Edits to a minibinder against the Holliday junction resolvase RuvC

The target is the bacterial Holliday junction resolvase RuvC.

Target sequence: MKTKFQEDFILALYPFSRGFAFVLFKGPNSPFDWGIKEIKEKHKNAKILETIKELIDRYSPEVIVIEDALDHASRRSFRIKKLYRMLTHLAATEYIDLFRFSNSAVKEYFASVGATTKYEIALAIGRQIPAFGHRLPRIRKPWMSADPRQSLFDAAALGLVYYGSIGIPSPYNPVSS

Starting binder sequence: MTKEEKIEKVREILKKNMEKNFPLLLKIAEEVDDEESFKKSEKVLRKAEKERLKFLIKEIKKIFS

Backbone model:
Amino acid sequence: MKTKFQEDFILALYPFSRGFAFVLFKGPNSPFDWGIKEIKEKHKNAKILETIKELIDRYSPEVIVIEDALDHASRRSFRIKKLYRMLTHLAATEYIDLFRFSNSAVKEYFASVGATTKYEIALAIGRQIPAFGHRLPRIRKPWMSADPRQSLFDAAALGLVYYGSIGIPSPYNPVSS
Amino acid sequence: MTKEEKIEKVREILKKNMEKNFPLLLKIAEEVDDEESFKKSEKVLRKAEKERLKFLIKEIKKIFS
């Protein structure tokens, strides 16, 4: 049985140094499941791929959304860049459509509501998605380690940009609505 | 074979095809740590992906021939 558009699951993913965050959307601003998975195992990428495969098997998403971090300007580590390349192959193996958005594309999408930093974007999302409102990260200085809660919102932002790219109305970018 | 039996057979082929490649992906994730070796591994993955697609198309054609 095939389900179109607003009933299709979209899996947004954001890897970080200690694991990954995900948001499973069943429509714009309609998160169905989400989490921050910290991976303590030695082979982080293998365990992350296993966990993502479990999500794929459980929810059968039609789309995966990730950051576009493969260009030379990206500051992501080699391990994370390798993971992004492996996610391309996982999506191909699972016959899932994969979409990538750069940090610039995400920032541009949220700029119309005055959100330009990752933290400001998280605030904008938290105001619109009640389930995420109490999950906001602490404000961090550049020298401090990243708060894993920010990664949840980075994943959410990617999924929301995807919905905007296919023309779904959005409170974050009036041009997209 | 009925239409429903053909569709179910395609589903079985797709599921089995998908199951063959994930262990290879995991093995590469565990064992390959340098860029040059990873590029070689990606070539193997792409070849396997292409060969699987050709096999799938061939099997679907048989079912609906």
């Amino acid at each position: 049985m095939k389900t179109k558009f607003q009933e299709d699951f979209i899996l947004a993913l954001y890897p970080f140094s200690r694991g990954f965050a995900f948001v499973l959307f069943k429509g714009p601003n309609s998160p169905f499941d989400w989490g921050i998975k910290e991976i303590k195992e030695k082979h982080k990428n293998a365990k992350i791929l296993e966990t993502i495969k479990e999500l794929i098997d459980r929810y059968s998403p039609e789309v995966i959304v990730i950051e576009d971090a493969l260009d030379h300007a990206s500051r992501r580590s080699f391990r994370i860049k390798k993971l992004y390349r492996m996610l391309t192959h996982l999506a191909a193996t699972e016959y899932i459509d994969l979409f990538r958005f750069s940090n610039s594309a995400v920032k541009e999408y949220f700029a119309s509501v005055g959100a330009t930093t990752k933290y400001e974007i998280a605030l904008a999302i938290g105001r619109q998605i009640p389930a995420f409102g109490h999950r906001l990260p602490r404000i961090r200085k550049p020298w401090m380690s990243a708060d894993p809660r920010q990664s949840l919102f980075d994943a959410a932002a990617l999924g929301l940009v995807y919905y905007g790219s296919i023309g779904i109305p959005s409170p974050y970018n009036p041009v997209s609505s | 074979m009925t239409k429903e039996e053909k569709i179910e057979k395609v589903r079985e082929i797709l599921k089995k095809n998908m199951e063959k490649n994930f262990p290879l992906l995991l093995k590469i994730a565990e064992e390959v740590d340098d860029e040059e070796s990873f590029k070689k591994s990606e070539k193997v993955l792409r070849k396997a992906e292409k060969e699987r697609l050709k096999f799938l198309i061939k099997e679907i054609k048989k079912i609906f021939s």

None of these binders has been made or tested, and all structures and binding effects are computed predictions.

The first mutant carries F22L, in the binder's first helix, where F22 lies against target L49, E50, K53 and L90. The modelled interface is about as good as before. Leucine reaches only target K53, which suggests that the ring's wider contacts are dispensable here. The starting sequence remains the working design.

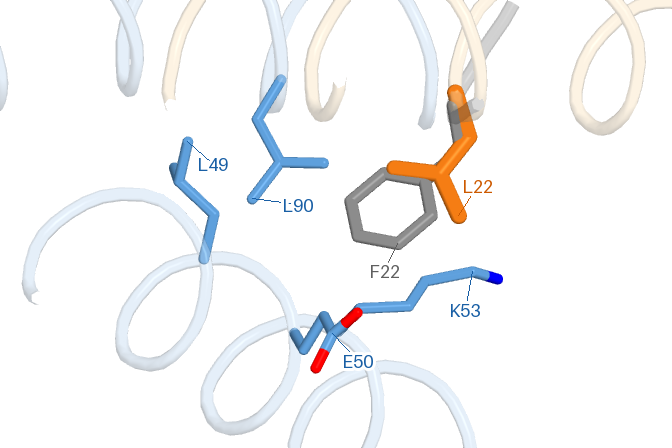
F22L beside target L49, E50, K53 and L90, with the old side chain gray, the new one orange and target residues blue. These views use one predicted model apiece and draw its polar contacts as dashes; the description keeps to bonds found in a majority of the models.

D34F and L45N change a loop aspartate that grazes target F78 and a second-helix leucine that rests on target H89. The modelled interface deteriorates sharply, and both edits are dropped. No reliable binding pose emerges. Either an exposed aromatic ring in the loop or the loss of a nonpolar surface against H89 could be responsible.

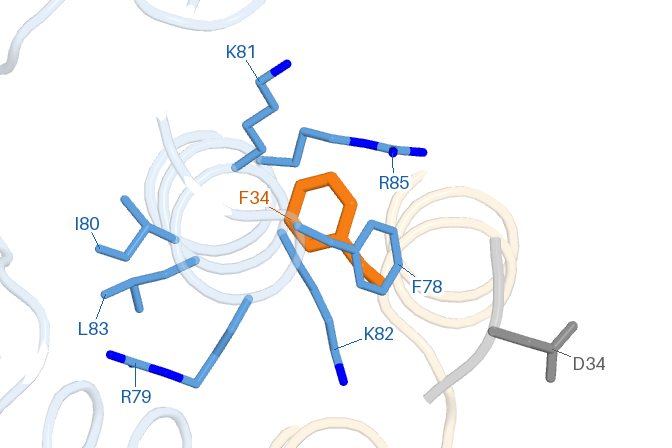
D34F laid onto the earlier pose, with target F78, R79, I80, K81, K82, L83 and R85.

The next mutant combines E30D and E42Q. Binder E30 touches target H43 and A46 and has a backbone hydrogen bond to H43, while binder E42 forms a salt bridge with target R85 and a hydrogen bond with H89. The result is a large deterioration of the modelled interface. D30 retains only packing against H43. Q42 still bonds to H89 but cannot pair its neutral amide ionically with R85, and binder D33 loses its salt bridge to target K82. Shorter reach and lost charge may both contribute.

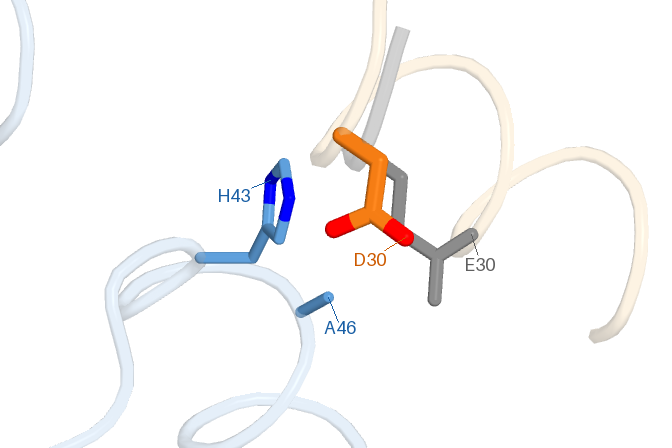
E30D with target H43 and A46.

E30F replaces the same glutamate beside target H43 and A46, and is paired with E49T, at a binder residue that hydrogen-bonds to target H89. The modelled interface deteriorates severely. The binder cannot be placed with confidence, so its new contacts are unknown. Threonine may be too short to reach H89, or phenylalanine may fit poorly beside H43.

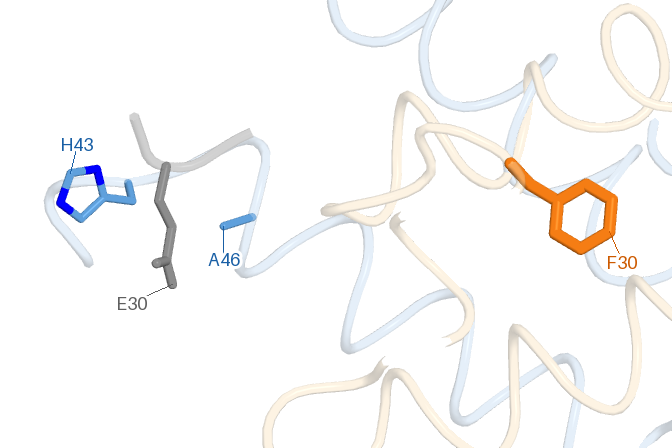
E30F superimposed on the earlier pose, near target H43 and A46.

D33F and E35Q alter two acidic binder residues: D33 pairs with target K82, and E35 pairs with target R85 while touching F78. Together they make the modelled interface deteriorate greatly, leaving no dependable pose. Reduced negative charge opposite this basic patch is one plausible cause, and a bulky ring in the loop is another.

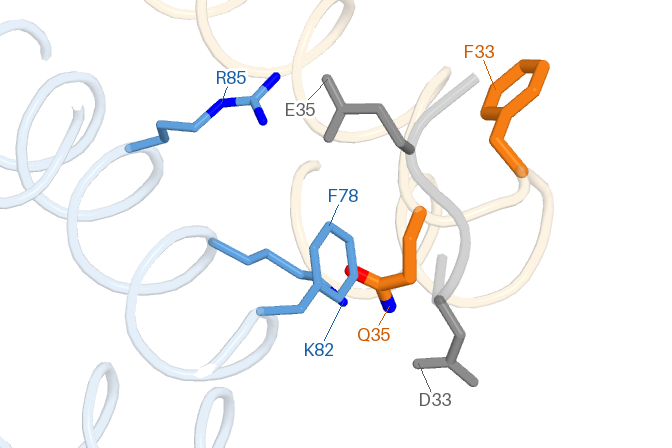
D33F and E35Q laid onto the earlier pose, with target F78, K82 and R85.

D33E alone lengthens the loop residue that pairs with target K82. The modelled interface holds roughly level, and the edit is not adopted. E33 only brushes target F78 and K82, while binder R52 gains a hydrogen bond to target Y95. The salt bridge appears either to be worth little or to be offset by the new bond.

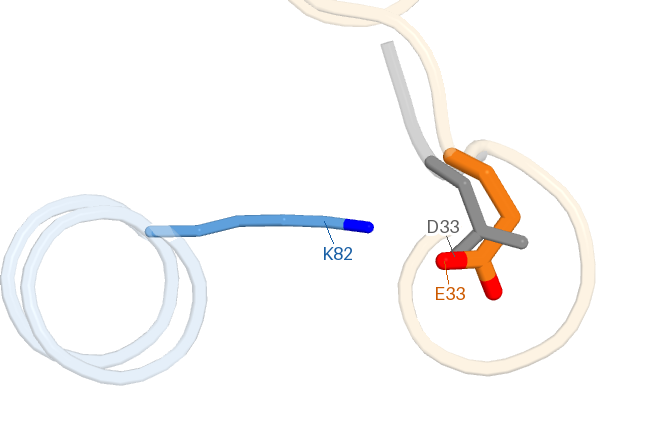
D33E next to target K82.

In the mutant with F22M and V32W, the original phenylalanine contacts target L49, E50, K53 and L90, and the loop valine bonds through its backbone to target K82. The modelled interface deteriorates. M22 keeps K53 and L90, and W32 keeps the backbone bond while leaning on target K82 and M86. Binder M18 reaches target T93 and binder A29 bonds to K82, but the D33 salt bridge disappears. The added contacts do not explain the decline, although tryptophan may strain the loop.

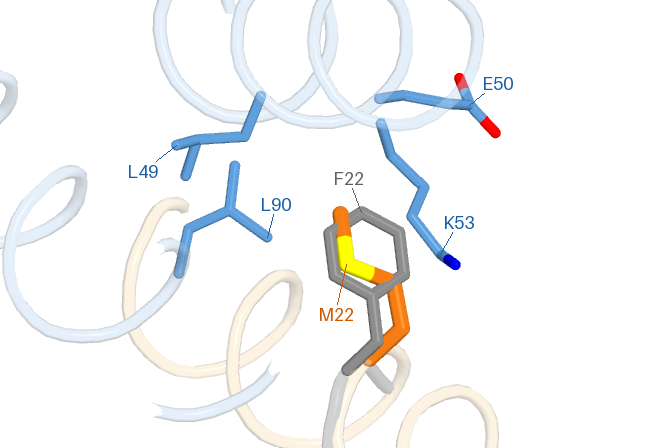
F22M among target L49, E50, K53 and L90.

E30L puts a nonpolar side chain in place of the glutamate that meets target H43 and A46. There is no appreciable change in the quality of the modelled interface, and the working design stays as it is. Leucine covers both residues without the backbone bond to H43. Binder A29 leaves target N45, and binder D33 no longer pairs with target K82. An acid thus seems unnecessary at binder position 30.

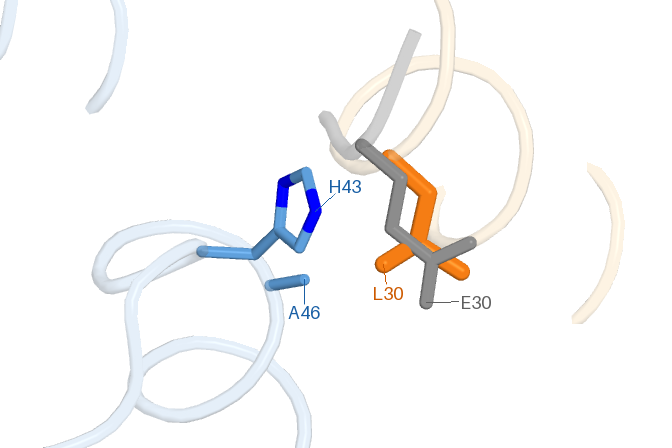
E30L with target H43 and A46.

E30K reverses the charge beside target H43 and A46, and comes with A48V, at a second-helix position with no lasting target contact. The modelled interface improves, and both edits enter the working design. K30 lies against H43 and A46 much as leucine does, and V48 still has no stable partner on the target, so the contacts offer no clear explanation. The charge reversal or better packing within the binder might account for the gain.

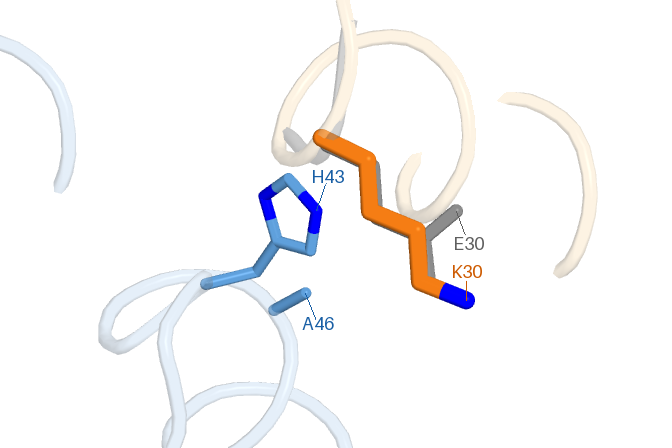
E30K beside target H43 and A46.

F38Y and E49Q both fall in the second helix, where F38 sits against target K82, R85 and M86, and E49 bonds to target H89. With this pair the modelled interface deteriorates. Tyrosine keeps the same neighbours, but Q49 trades the H89 bond for contact with target T93, and binder D33 loses its salt bridge. The missing bond to H89 or the cost of burying a hydroxyl may underlie the decline.

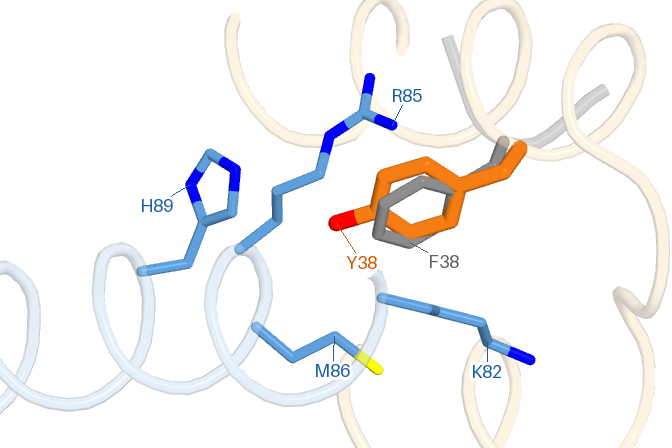
F38Y with target K82, R85, M86 and H89.

F38W and L56W enlarge the binder's ring against target K82, R85 and M86 and its leucine against target Y95. A steep deterioration of the modelled interface follows. Both tryptophans retain the old partners. Binder N17 bonds to Y95 and binder L25 reaches target L49, while binder E35 loses its salt bridge to R85. These shifts hardly explain so large an effect, and one or both indoles may simply be too bulky.

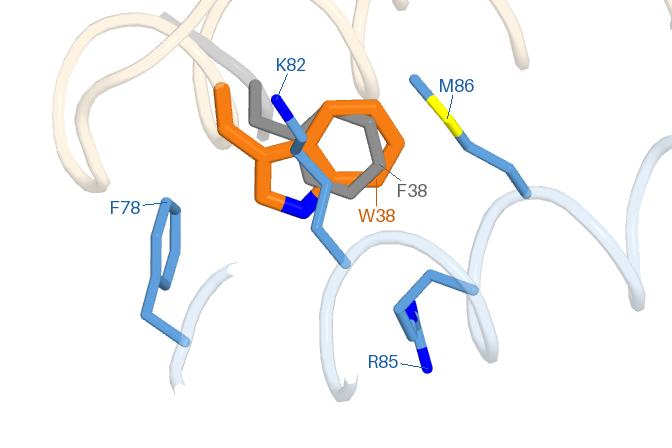
F38W with target F78, K82, R85 and M86.

F38E, on its own, substitutes an acid for the ring facing target K82, R85 and M86. The modelled interface deteriorates. E38 touches target F78 and K82 and pairs with R85, but leaves M86, and binder E35 and E42 lose their own bridges to R85. New contacts from binder N17, L25 and I28 do not compensate. The extra acid probably competes for an arginine that already has partners, while giving up nonpolar packing.

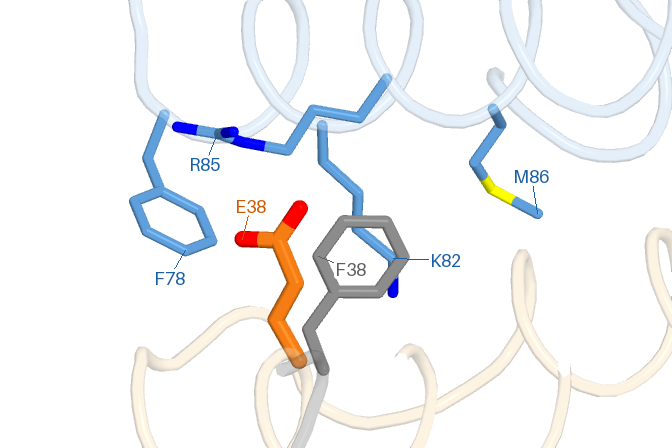
F38E near target F78, K82, R85 and M86.

N17D and V32G change a first-helix asparagine that now only skims target Y95 and the loop valine whose backbone bonds to target K82. The modelled interface improves greatly, and both edits are carried forward. D17 hydrogen-bonds to Y95, and the backbone of binder I28 joins that of G32 in bonding to K82. Binder N21 gains a hydrogen bond to target H89, which binder L25 now touches too. The salt bridges of binder D33 and E35 are lost, as is the contact of F38 with target R85. Glycine may let the loop settle around K82, though its effect cannot be separated from that of D17.

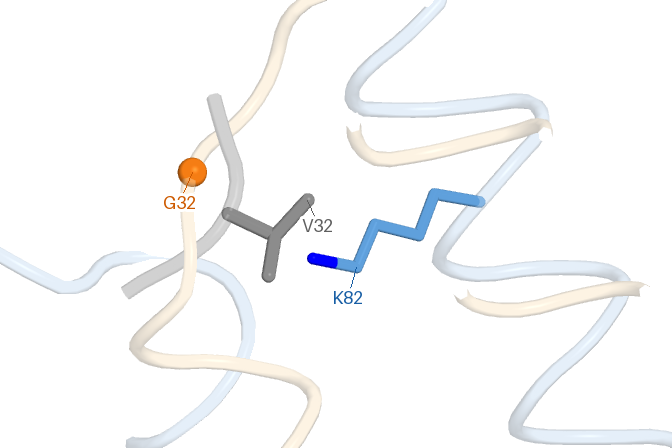
V32G and target K82, with the old binder laid onto the new pose.

A29H and E35W replace a small residue tucked against target N45, A46 and M86 and a glutamate touching target F78. Here the modelled interface deteriorates heavily. H29 adds target H43 and W35 stays on F78. Binder L25, L26 and D33 gain contacts, but binder I28 loses target K82 and M86, and the bond from N21 to target H89 breaks. Histidine may wedge the first helix out of its close fit, although the tryptophan could also contribute.

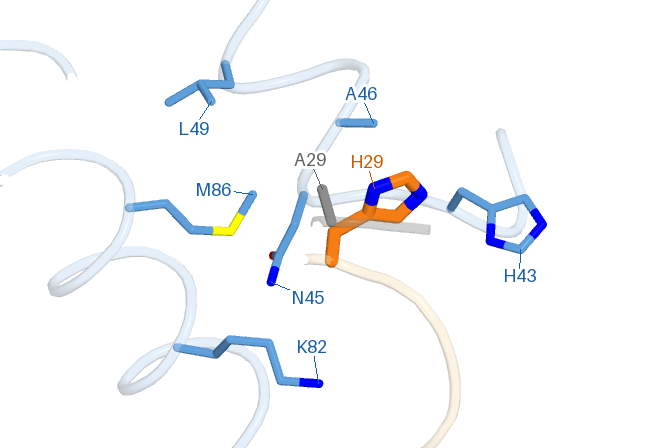
A29H among target H43, N45, A46, L49, K82 and M86.

P23A removes a first-helix proline that makes no persistent contact with the target. The modelled interface improves, and the edit joins the working design. Alanine makes no such contact either, and binder L14, D17 and M18 all lose touch with target Y95. The benefit is probably indirect: alanine restores a backbone amide hydrogen and favors a regular helix, which may seat the neighbouring residues better.

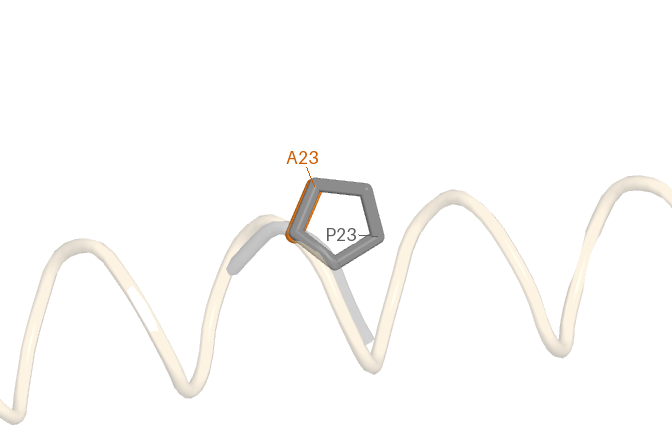
P23A, with no target residue near enough to be drawn.

E31D and R46L alter residues at the margin of the interface, where binder E31 grazes target K82 and binder R46 grazes target R85. The modelled interface deteriorates by a wide margin. D31 bonds to K82 through its backbone, L46 meets target H89, and the salt bridges of binder D33 and E35 return. However, binder N21 leaves H89, and D33 loses a backbone-to-backbone bond with target R79 present in the working design. These lost contacts may matter more than the recovered charge pairs.

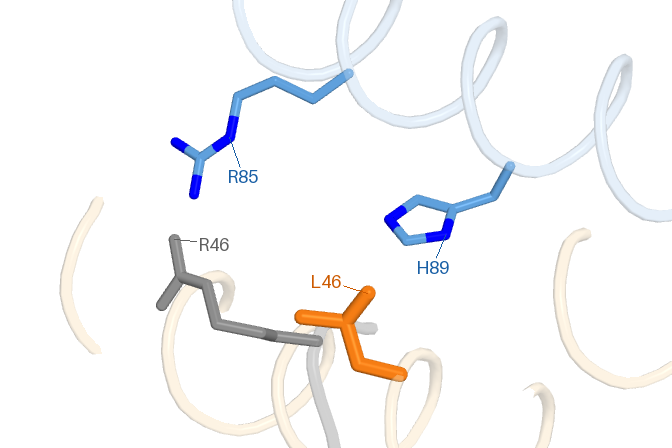
R46L with target R85 and H89.

N21I replaces the first-helix asparagine that hydrogen-bonds to target H89 and lies against H89 and T93. This single edit causes the modelled interface to deteriorate. Isoleucine keeps only T93. Binder M18 and F38 gain contacts, but binder E49 loses its bonds to target R85 and H89, and binder L45 leaves target M86. The asparagine's amide likely helps organize a polar network around H89, which a hydrocarbon cannot do.

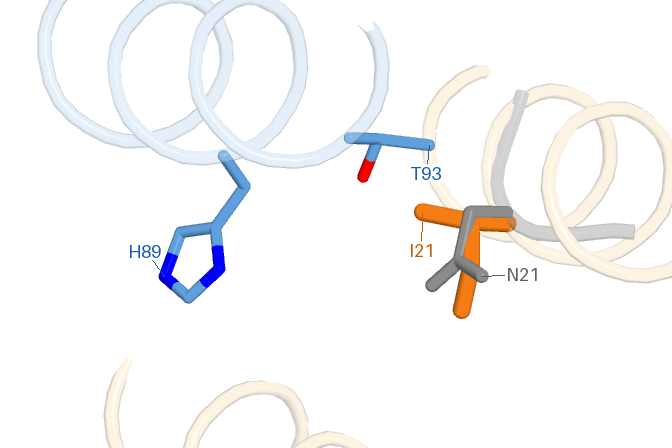
N21I beside target H89 and T93.

L25T and D33E change a leucine that covers target M86, H89 and L90 and the loop aspartate that rests on target R79 and bonds to its backbone. The modelled interface deteriorates drastically, and the binder adopts a different pose. T25 hydrogen-bonds to H89 but loses M86 and L90, and E33 only skims target N45, K82 and M86. The earlier neutrality of D33E points to the smaller, polar threonine as the cause, but the loop has since changed and either edit could matter.

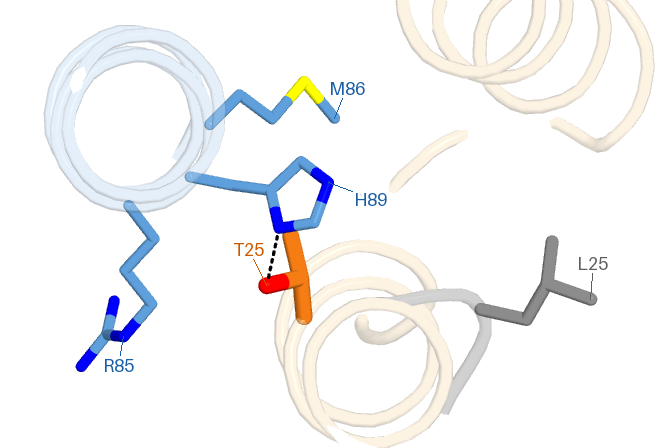
L25T with target R85, M86 and H89, the old binder laid onto the new pose.

The best design overall carries N17D, P23A, E30K, V32G and A48V. Its modelled interface is greatly improved over that of the starting binder and is predicted with confidence.

Final binder sequence: MTKEEKIEKVREILKKDMEKNFALLLKIAKEGDDEESFKKSEKVLRKVEKERLKFLIKEIKKIFS

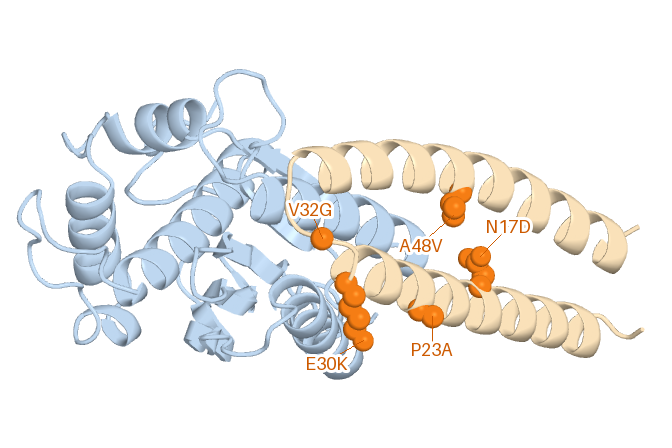
The whole final complex, with the target pale blue, the binder pale orange and the side chains that differ from the start as orange spheres.

The predictions favor a binder that covers target A46, L49, M86 and L90 with nonpolar side chains, supplied by binder F22, L25, L26, I28, A29 and L45. Binder position 22 tolerates leucine, whereas 25 appears to need its nonpolar bulk and 29 to stay small. Phenylalanine fares best of the residues tried at binder position 38, and ends up against target L70, F78, K81 and K82. Polar partners are favored around target H89 and R85: binder N21 and E49 hydrogen-bond to the histidine, and E49 pairs with the arginine while E42 lies alongside it.

The predictions also favor a first helix without proline at position 23, a side chain such as lysine at 30 that spans target H43 and A46, and a loop containing G32 that offers backbone bonds to target K82 and R79. They weigh against another acid at binder position 38 and against mutants that add large aromatic residues, although those residues were only tried alongside other edits. Extra contacts or salt bridges do not reliably improve predicted binding, especially when they come at the expense of the hydrogen bonds to target H89.